# Mutations in a nanobody designed against a MoaD/ThiS family protein

The target was a MoaD/ThiS family protein from a Candidatus Bathyarchaeota archaeon.

Target sequence: MRVKVRMLGVLKKILGKDELFFDLDVSGELRLRNIIERILAEDVSLKDILLDPDLKDPRPNTIVLINGKEIGLLGGLDAIVRDGDEIILIPVVHGG

Starting nanobody, numbered sequentially along the chain: QVQLVQSGGGLVQAGGSLRLSCAASVRILSNYILGWYRQAPGKQRELVADIDDRGIRIYADSGKGRFTISRDNAKNTVYLQMNRLKPEDTAVYYCHARDERGKSFGAWGQGTQVTVSS

Folding the sequences together gives this model.
Amino acid sequence: MRVKVRMLGVLKKILGKDELFFDLDVSGELRLRNIIERILAEDVSLKDILLDPDLKDPRPNTIVLINGKEIGLLGGLDAIVRDGDEIILIPVVHGG
Amino acid sequence: QVQLVQSGGGLVQAGGSLRLSCAASVRILSNYILGWYRQAPGKQRELVADIDDRGIRIYADSGKGRFTISRDNAKNTVYLQMNRLKPEDTAVYYCHARDERGKSFGAWGQGTQVTVSS
């Protein structure tokens, strides 16, 4: 299973990359929460930017699209991620 | 403290292949994330690839389709197979082992120079 994750704004700046390529040998279903957790493992400074600290959910702070559709239409963090999916993470910037 | 010992670097012509190895001094816990980073002169250390205990691999764009990360838990070793090498792959490569909570809680290998001549 291969999934592309595009990161915009401050996420791109912190990671120094605009795309990450996930590759799994398992045939089971992958949930969006697994991808989010794995991205947070790349750099701990992302935690407070990517997730709302009280809700532990990206939606208040980050627009998350799977193949162009917002995850609220797909079950939120329980949204199923499939082979060839593109996930786009767009942080909501306030102030400045 | 986990100590990581690297091997496998060197000089190679463009289009060639190298396999980097990184062995841990103690048993690596199953929840560890093992990875490879690189640092070219004047640049920040950047992710090349990593692999978690569930077998989820992440690749940066620079090595996508050319590099393969693997782990052998019985040998406490992580590998990076690098194919179709390019001069821009020239850097010091570092292995890293950490738990899933973050990079700052991990250990780094000593570094291995990879030089790709055109």
């Amino acid at each position: 299973m291969r999934v592309k994750v595009r990161m915009l704004g401050v996420l791109k700046k912190i990671l120094g990359k605009d795309e990450l390529f996930f590759d799994l040998d398992v045939s089971g279903e992958l949930r969006l929460r697994n991808i989010i957790e794995r991205i947070l493992a790349e750099d701990v400074s992302l935690k407070d930017i990517l997730l709302d600290p009280d809700l532990k959910d990206p939606r208040p702070n980050t627009i998350v699209l799977i193949n162009g559709k917002e995850i609220g239409l797909l079950g939120g963090l329980d949204a199923i991620v499939r082979d060839g999916d593109e996930i786009i993470l767009i942080p909501v910037v306030h102030g400045g | 403290q986990v100590q990581l010992v690297q091997s496998g670097g060197g000089l190679v012509q463009a289009g060639g292949s190298l396999r980097l190895s990184c062995a841990a001094s103690v048993r690596i816990l199953s929840n560890y994330i093992l990875g490879w980073y690189r640092q070219a002169p004047g640049k920040q250390r950047e992710l090349v690839a990593d692999i978690d205990d569930r077998g989820i691999r992440i690749y940066a764009d620079s090595g996508k389709g050319r590099f393969t990360i693997s782990r052998d838990n019985a040998k406490n070793t992580v590998y990076l197979q690098m194919n179709r090498l390019k001069p821009e792959d020239t850097a010091v490569y570092y292995c890293h082992a950490r738990d899933e909570r973050g990079k700052s809680f991990g250990a780094w290998g000593q570094g291995t120079q990879v030089t790709v001549s055109s």

All structures and effects on binding described here were computed, and none was measured.

(1) The first round introduced p.Ile56Ala, p.Arg57Gln and p.Tyr59Leu into the binder's CDR2. Ile56 had contacted target Phe22, Leu24 and Arg38, Arg57 had formed salt bridges with target Asp23 and Asp25, and Tyr59 had hydrogen-bonded to the backbone of target Phe21. The variant was predicted to bind far less avidly, so the starting nanobody remained the working design. No reliable pose emerged, perhaps because packing and charge pairing were reduced together.

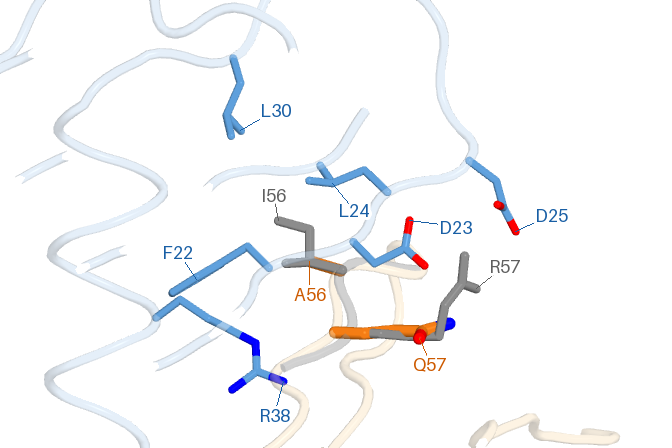
Mutations p.Ile56Ala and p.Arg57Gln near target Phe22, Asp23 and Asp25, with old side chains gray, new ones orange and target residues blue. The close-ups each come from a single predicted structure, whose polar contacts are dashed; the text goes by what most predictions agree on, which may be fewer bonds.

(2) Mutation p.Ile56Val was combined with p.Ile58Met and, in CDR3, p.Arg98Lys. Ile58 had rested against target Leu20, Phe22, Arg38 and Glu42, while Arg98 had paired with target Glu42, close to the like-charged Arg38. A gain in affinity was computed, and this became the working design. Val56 exchanged target Phe22 for Leu30, Met58 kept its partners except Glu42, and Lys98 retained the salt bridge without crowding Arg38. Binder Tyr37 and Leu47 also reached target Glu42. Better packing or reduced repulsion may have helped.

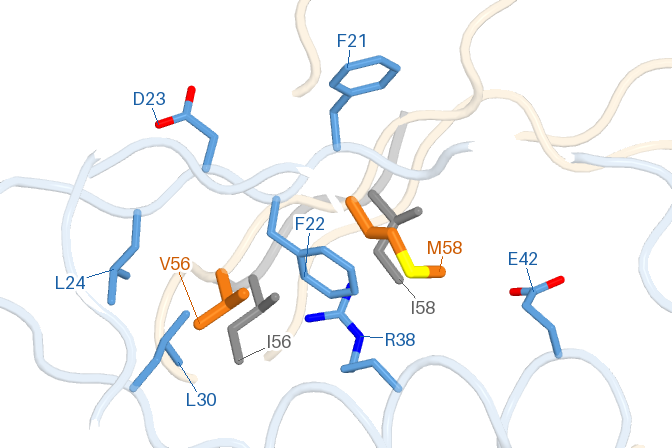
Mutations p.Ile58Met and p.Ile56Val beside target Phe22, Leu24, Leu30 and Arg38.

(3) Next came p.Asp52Asn, p.Gly55Tyr and p.Tyr59Thr, all in CDR2. Asp52 had formed a salt bridge with target Arg38, Gly55 had grazed target Asp23 and Leu24, and Tyr59 had bonded to target Phe21. Modelling strongly disfavored complex formation, and the mutations were dropped. The binder could not be placed with confidence, possibly because a ring did not fit at position 55 or was missed at 59.

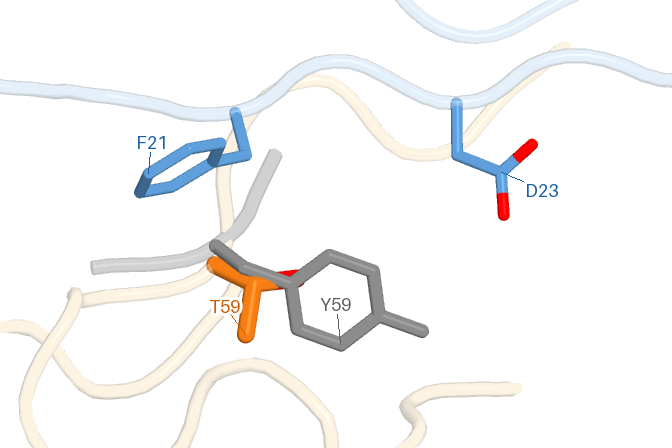
Mutation p.Tyr59Thr beside target Phe21 and Asp23.

(4) This round joined p.Ile33Val in CDR1 to p.Gly55Lys and p.Tyr59Leu. Ile33 had lightly touched target Arg38 and Ala41, while the other two lay along the target's Phe21–Leu24 strand. Predicted affinity was greatly lowered, and the working design stood. The pose was uncertain. Glycine permits backbone angles that other residues resist, so lysine may have strained the loop.

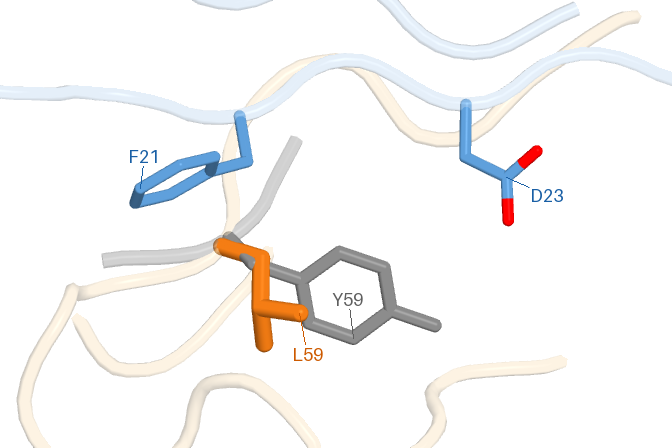
Mutation p.Tyr59Leu near target Phe21 and Asp23.

(5) Mutations p.Ile33Glu, p.Asp52Tyr and p.Arg57Lys replaced two neighbors of target Arg38 and the partner of target Asp23 and Asp25. This binder was expected to bind much less avidly and was set aside. It had no dependable pose. Lysine preserved the charge at 57 but may not have reproduced arginine's reach, and tyrosine may have crowded Arg38.

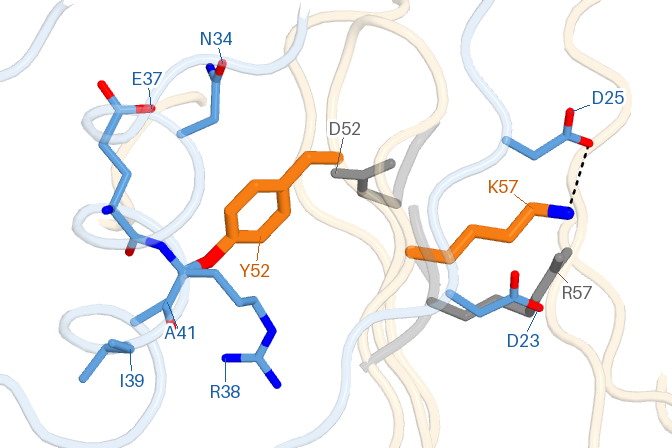
Mutations p.Arg57Lys and p.Asp52Tyr with target Asp23, Asp25 and Arg38.

(6) Here p.Gly55Lys and p.Tyr59Met, both facing the target strand, accompanied p.Gly102Leu in CDR3, where glycine had brushed target Ala41. A large loss in affinity was predicted, and none was kept. No bound arrangement was convincing. Either glycine could have marked a site with little room for a side chain.

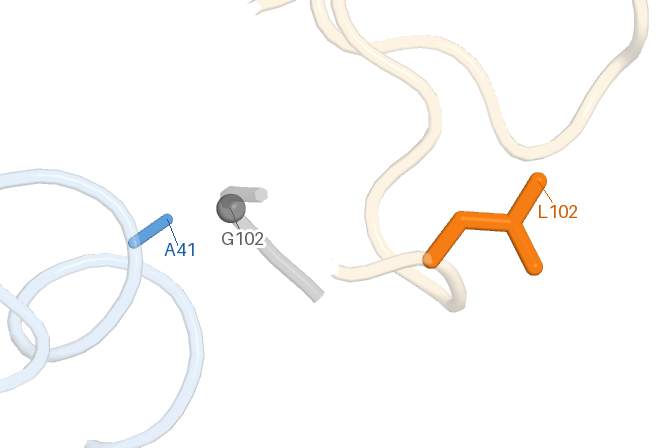
Mutation p.Gly102Leu beside target Ala41.

(7) Mutations p.Ile33Asp and p.Asp52Ser altered residues adjoining target Arg38, and p.Gly55Asp altered the glycine near target Asp23. The set was predicted to disfavor complex formation strongly and was discarded. Its placement was unresolved. Besides restricting the loop, Asp55 might have been repelled by the target's acidic Asp23 and Asp25.

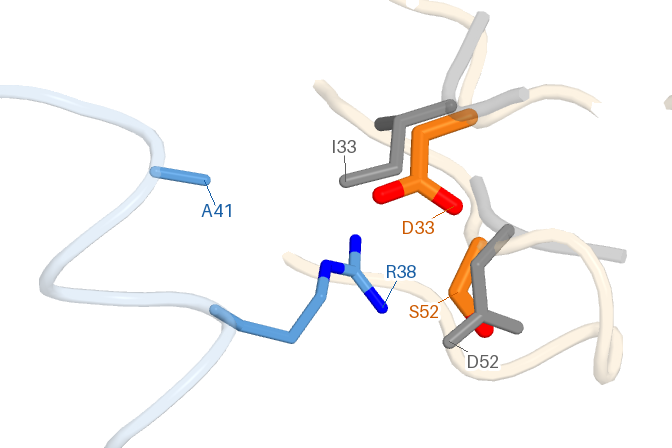
Mutations p.Ile33Asp and p.Asp52Ser near target Arg38 and Ala41.

(8) The round combined p.Arg54Ile, p.Tyr59Phe and p.Lys103His. In CDR2, Arg54 had leaned on target Asn34 and Tyr59 had bonded to target Phe21, whereas Lys103 in CDR3 had no lasting partner. Modelled affinity was raised, and the variant became the working design. Phe59 kept the backbone bond and packed against target Arg2 and Phe21, while Ile54 made only glancing contacts and His103 no steady ones. Binder Gly55 gained a backbone bond with target Asp25, Ile51 packed against that residue, and Ile33 settled against target Arg38, although Leu47 left Glu42. Closer pairing of CDR2 with the target plausibly contributed, but no mutation was tested alone.

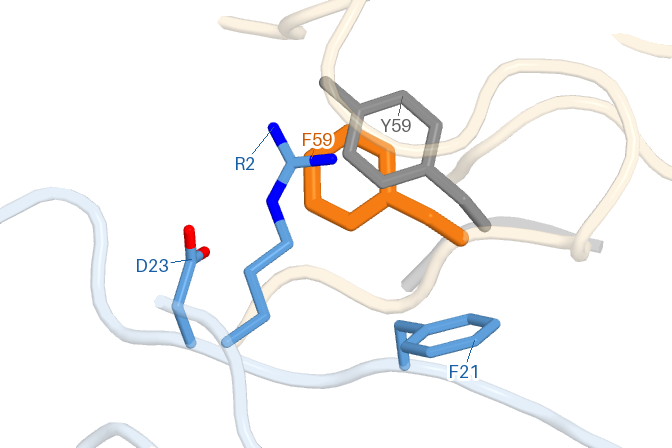
Mutation p.Tyr59Phe with target Arg2, Phe21 and Asp23.

(9) Mutations p.Asp52Ala and p.Arg57Leu replaced the salt-bridge partners of target Arg38, Asp23 and Asp25, while p.Arg101Ser changed a CDR3 residue skimming target Ala41. The binder was predicted to bind far less avidly and was not retained. Leu57 still packed along the target and bonded to the Asp23 backbone, but Ala52 and Ser101 made no steady contact, and Phe59 lost target Arg2. Packing at 57 apparently could not make up for the missing charge pairs.

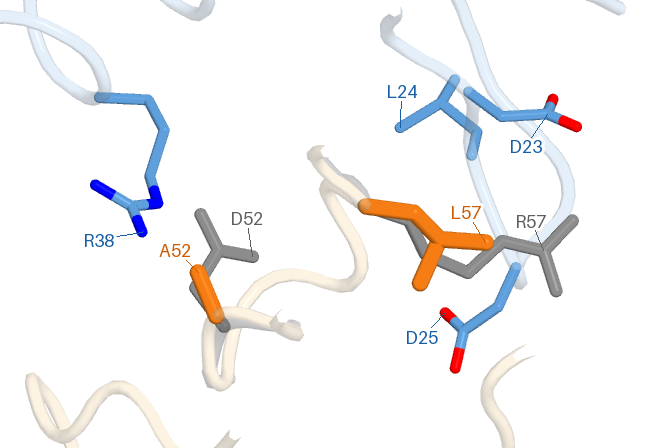
Mutations p.Arg57Leu and p.Asp52Ala with target Asp23, Leu24, Asp25 and Arg38.

(10) In this round p.Ile33Ala shortened a residue lying against target Arg38, while p.Gly55Tyr and p.Arg57Tyr replaced the partners of target Asp25 and Asp23. The calculation gave a large loss in affinity, leaving the working design unchanged. No trustworthy pose was found. Two bulky rings may have disrupted backbone pairing, and neither supplied a positive charge.

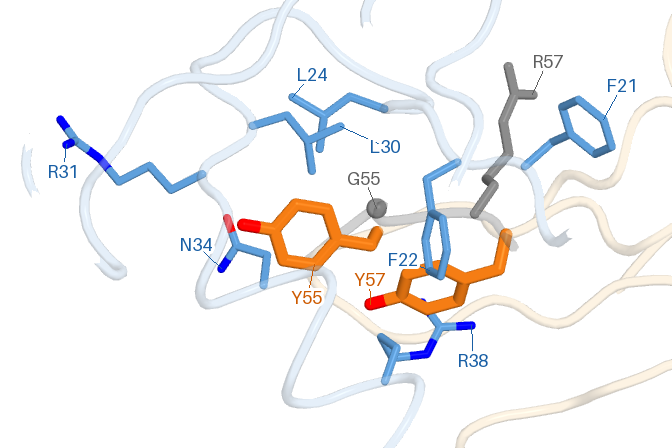
Mutations p.Arg57Tyr and p.Gly55Tyr with target Phe22, Leu24 and Arg38.

(11) Mutations p.Leu34Ile in CDR1 and p.Asp53Asn in CDR2, at sites without steady target contact, accompanied p.Asp52Asn, at the salt bridge to target Arg38. Together they were predicted to favor complex formation and entered the working design. Asn52 only grazed Arg38, and the other two remained out of contact. Framework Arg71 gained a salt bridge with target Asp25, although Val56 lost its bond to Arg38 and Lys98 again lay near that positive charge. Removing two negative charges may have eased the approach to the target's aspartates. The Asp52 salt bridge was evidently dispensable here.

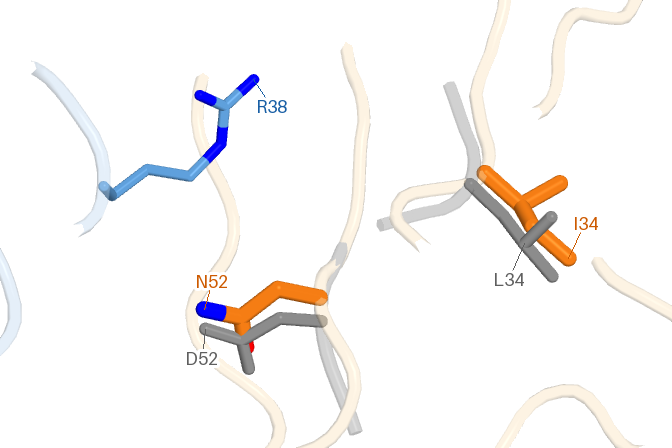
Mutations p.Asp52Asn and p.Leu34Ile with target Arg38.

(12) The reversions p.Met58Ile and p.Phe59Tyr were combined with p.Gly102Asp. Met58 had covered target Leu20, Phe22, Arg38 and Glu42, Phe59 had contacted target Arg2 and Phe21, and Gly102 had bordered target Ala41. Predicted affinity was sharply lowered, and the variant was rejected. It lacked a credible pose. Because the starting design had accommodated Ile58 and Tyr59, suspicion fell on Asp102, an acid introduced near target Glu42.

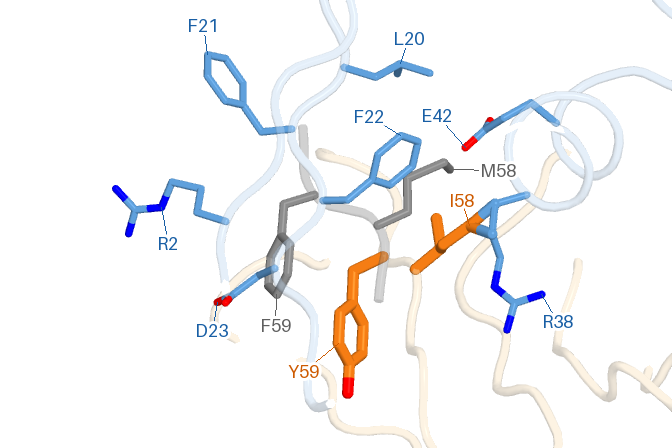
Mutations p.Met58Ile and p.Phe59Tyr with target Arg2, Leu20, Phe21 and Phe22.

(13) Next were p.Asn52Glu and p.Ile54Thr, at light contacts with target Arg38 and with Leu24 and Asn34 respectively, together with p.Arg57Glu, at the salt bridge to target Asp23. Much less avid binding was expected, so the working design stayed. The complex was poorly defined, plausibly because Glu57 turned attraction to the target's aspartates into repulsion.

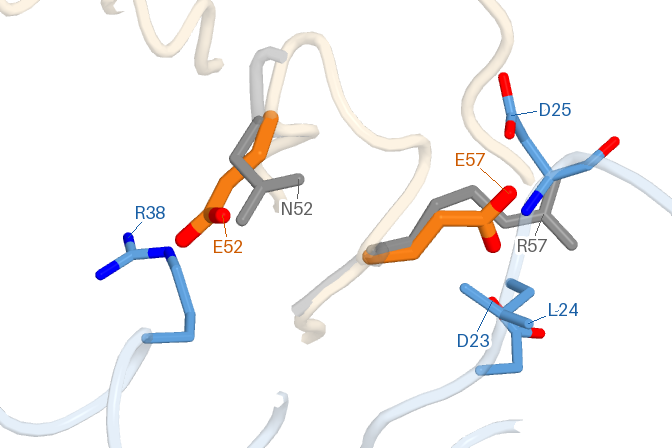
Mutations p.Arg57Glu and p.Asn52Glu near target Asp23, Asp25 and Arg38.

(14) The round brought together p.Ile33Val, p.Asp50Ile and p.Arg57Tyr. Ile33 had packed against target Arg38, Asp50 in CDR2 had formed a salt bridge with it despite the nearby target Glu42, and Arg57 had paired with target Asp23. A large loss in affinity was computed, and the mutations were abandoned. No pose was secure, probably reflecting the removal of charge pairs with both the target's helix and its strand.

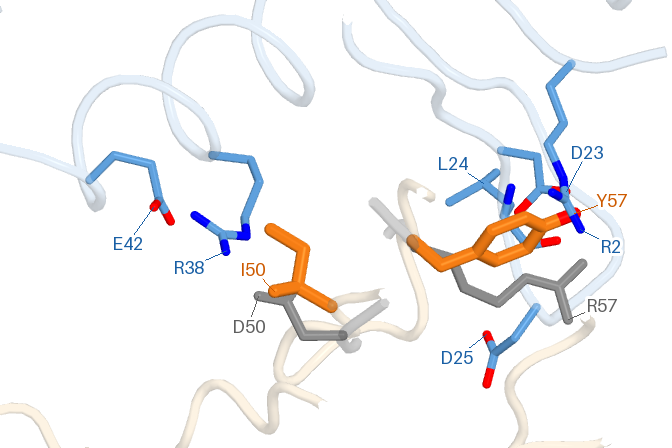
Mutations p.Arg57Tyr and p.Asp50Ile near target Asp23, Arg38 and Glu42.

(15) Mutations p.Gly55Tyr, p.Arg57Asp and p.Gly102Ser changed residues adjoining target Asp25, Asp23 and Ala41, respectively. Modelling strongly disfavored complex formation, and they were not carried forward. The binder's position was indeterminate. Added bulk at 55 and an acid facing acids at 57 were both plausible causes.

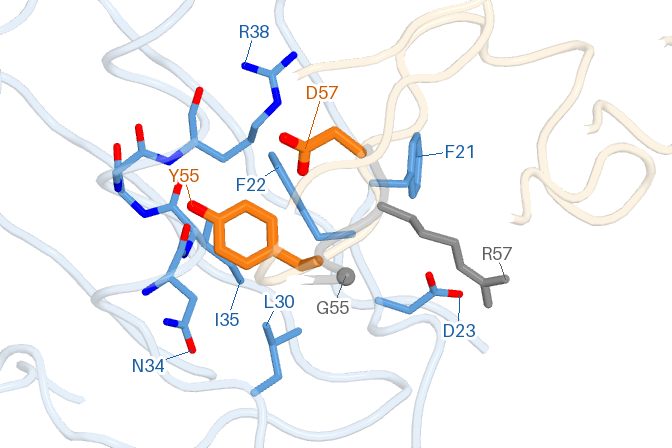
Mutations p.Arg57Asp and p.Gly55Tyr with target Phe22, Asp23 and Arg38.

(16) This round tested p.Ile51Lys, p.Phe59Tyr and p.Lys98Leu. Ile51 in CDR2 had rested on target Asp25, Phe59 on target Arg2 and Phe21, and Lys98 had paired with target Glu42. Modelled affinity was greatly lowered, and the working design was kept. The pose shifted, with Lys51 gaining a salt bridge to Asp25 as binder Arg71 lost its own. Tyr59 kept its backbone bond to Phe21 but no longer packed against it, and Leu98 had no steady partner. The new charge pair apparently only replaced an existing one, leaving the loss at Glu42 uncompensated.

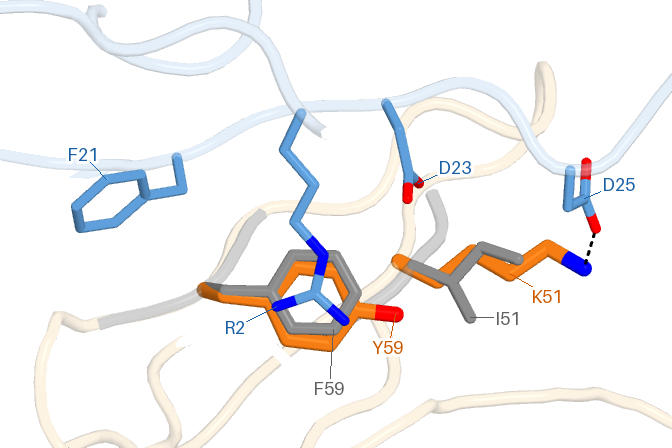
Mutations p.Phe59Tyr and p.Ile51Lys with target Arg2, Phe21 and Asp25.

(17) Mutations p.Ile51Ala and p.Gly55His replaced two partners of target Asp25, and p.Phe59Leu replaced the ring against target Arg2 and Phe21. The variant was predicted to bind far less avidly and was dropped. It yielded no reliable pose, as with every other replacement of Gly55 and every nonaromatic residue at 59, suggesting that the loop's fit depended on these sites.

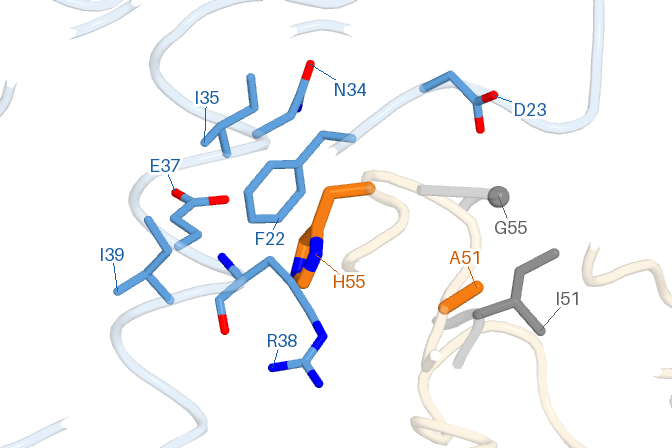
Mutations p.Gly55His and p.Ile51Ala with target Phe22, Asp23 and Arg38.

The best design carried the mutations of rounds 2, 8 and 11. It had a confidently modelled interface and was predicted to bind far better than the starting nanobody.

Final sequence: QVQLVQSGGGLVQAGGSLRLSCAASVRILSNYIIGWYRQAPGKQRELVADINNIGVRMFADSGKGRFTISRDNAKNTVYLQMNRLKPEDTAVYYCHAKDERGHSFGAWGQGTQVTVSS

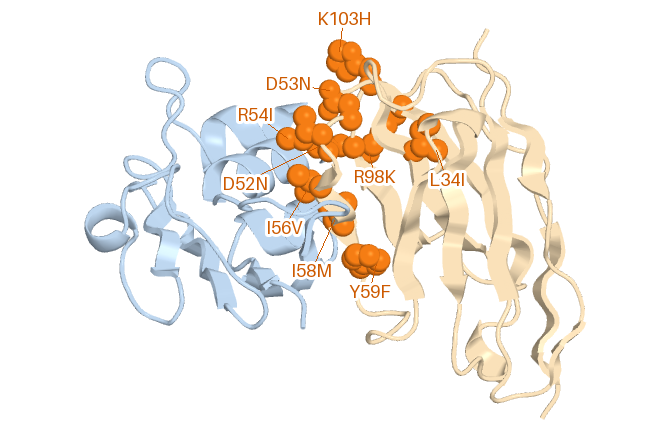
The final complex, with the target pale blue, the binder pale orange and side chains differing from the start as orange spheres.

Since mutations always came in groups, preferences at single positions remained inferences. The predictions favored a CDR2 whose backbone paired with target Phe21, Asp23 and Asp25 through binder positions 59, 57 and 55. This arrangement was best served by an aromatic residue at 59, preferably phenylalanine, arginine at 57 and glycine at 55. Hydrophobic Met58 covered target Leu20 and Phe22, while Ile33 and Val56 packed against target Arg38. Complementary charges completed the interface, with binder Asp50 facing Arg38, Arg71 facing Asp25 and Lys98 facing Glu42, whereas neutral asparagine sufficed at 52 and 53. The predictions argued against any side chain at 55, nonaromatic residues at 59, replacing Arg57 (especially with an acid), and hydrophobic residues in place of Asp50 or Lys98.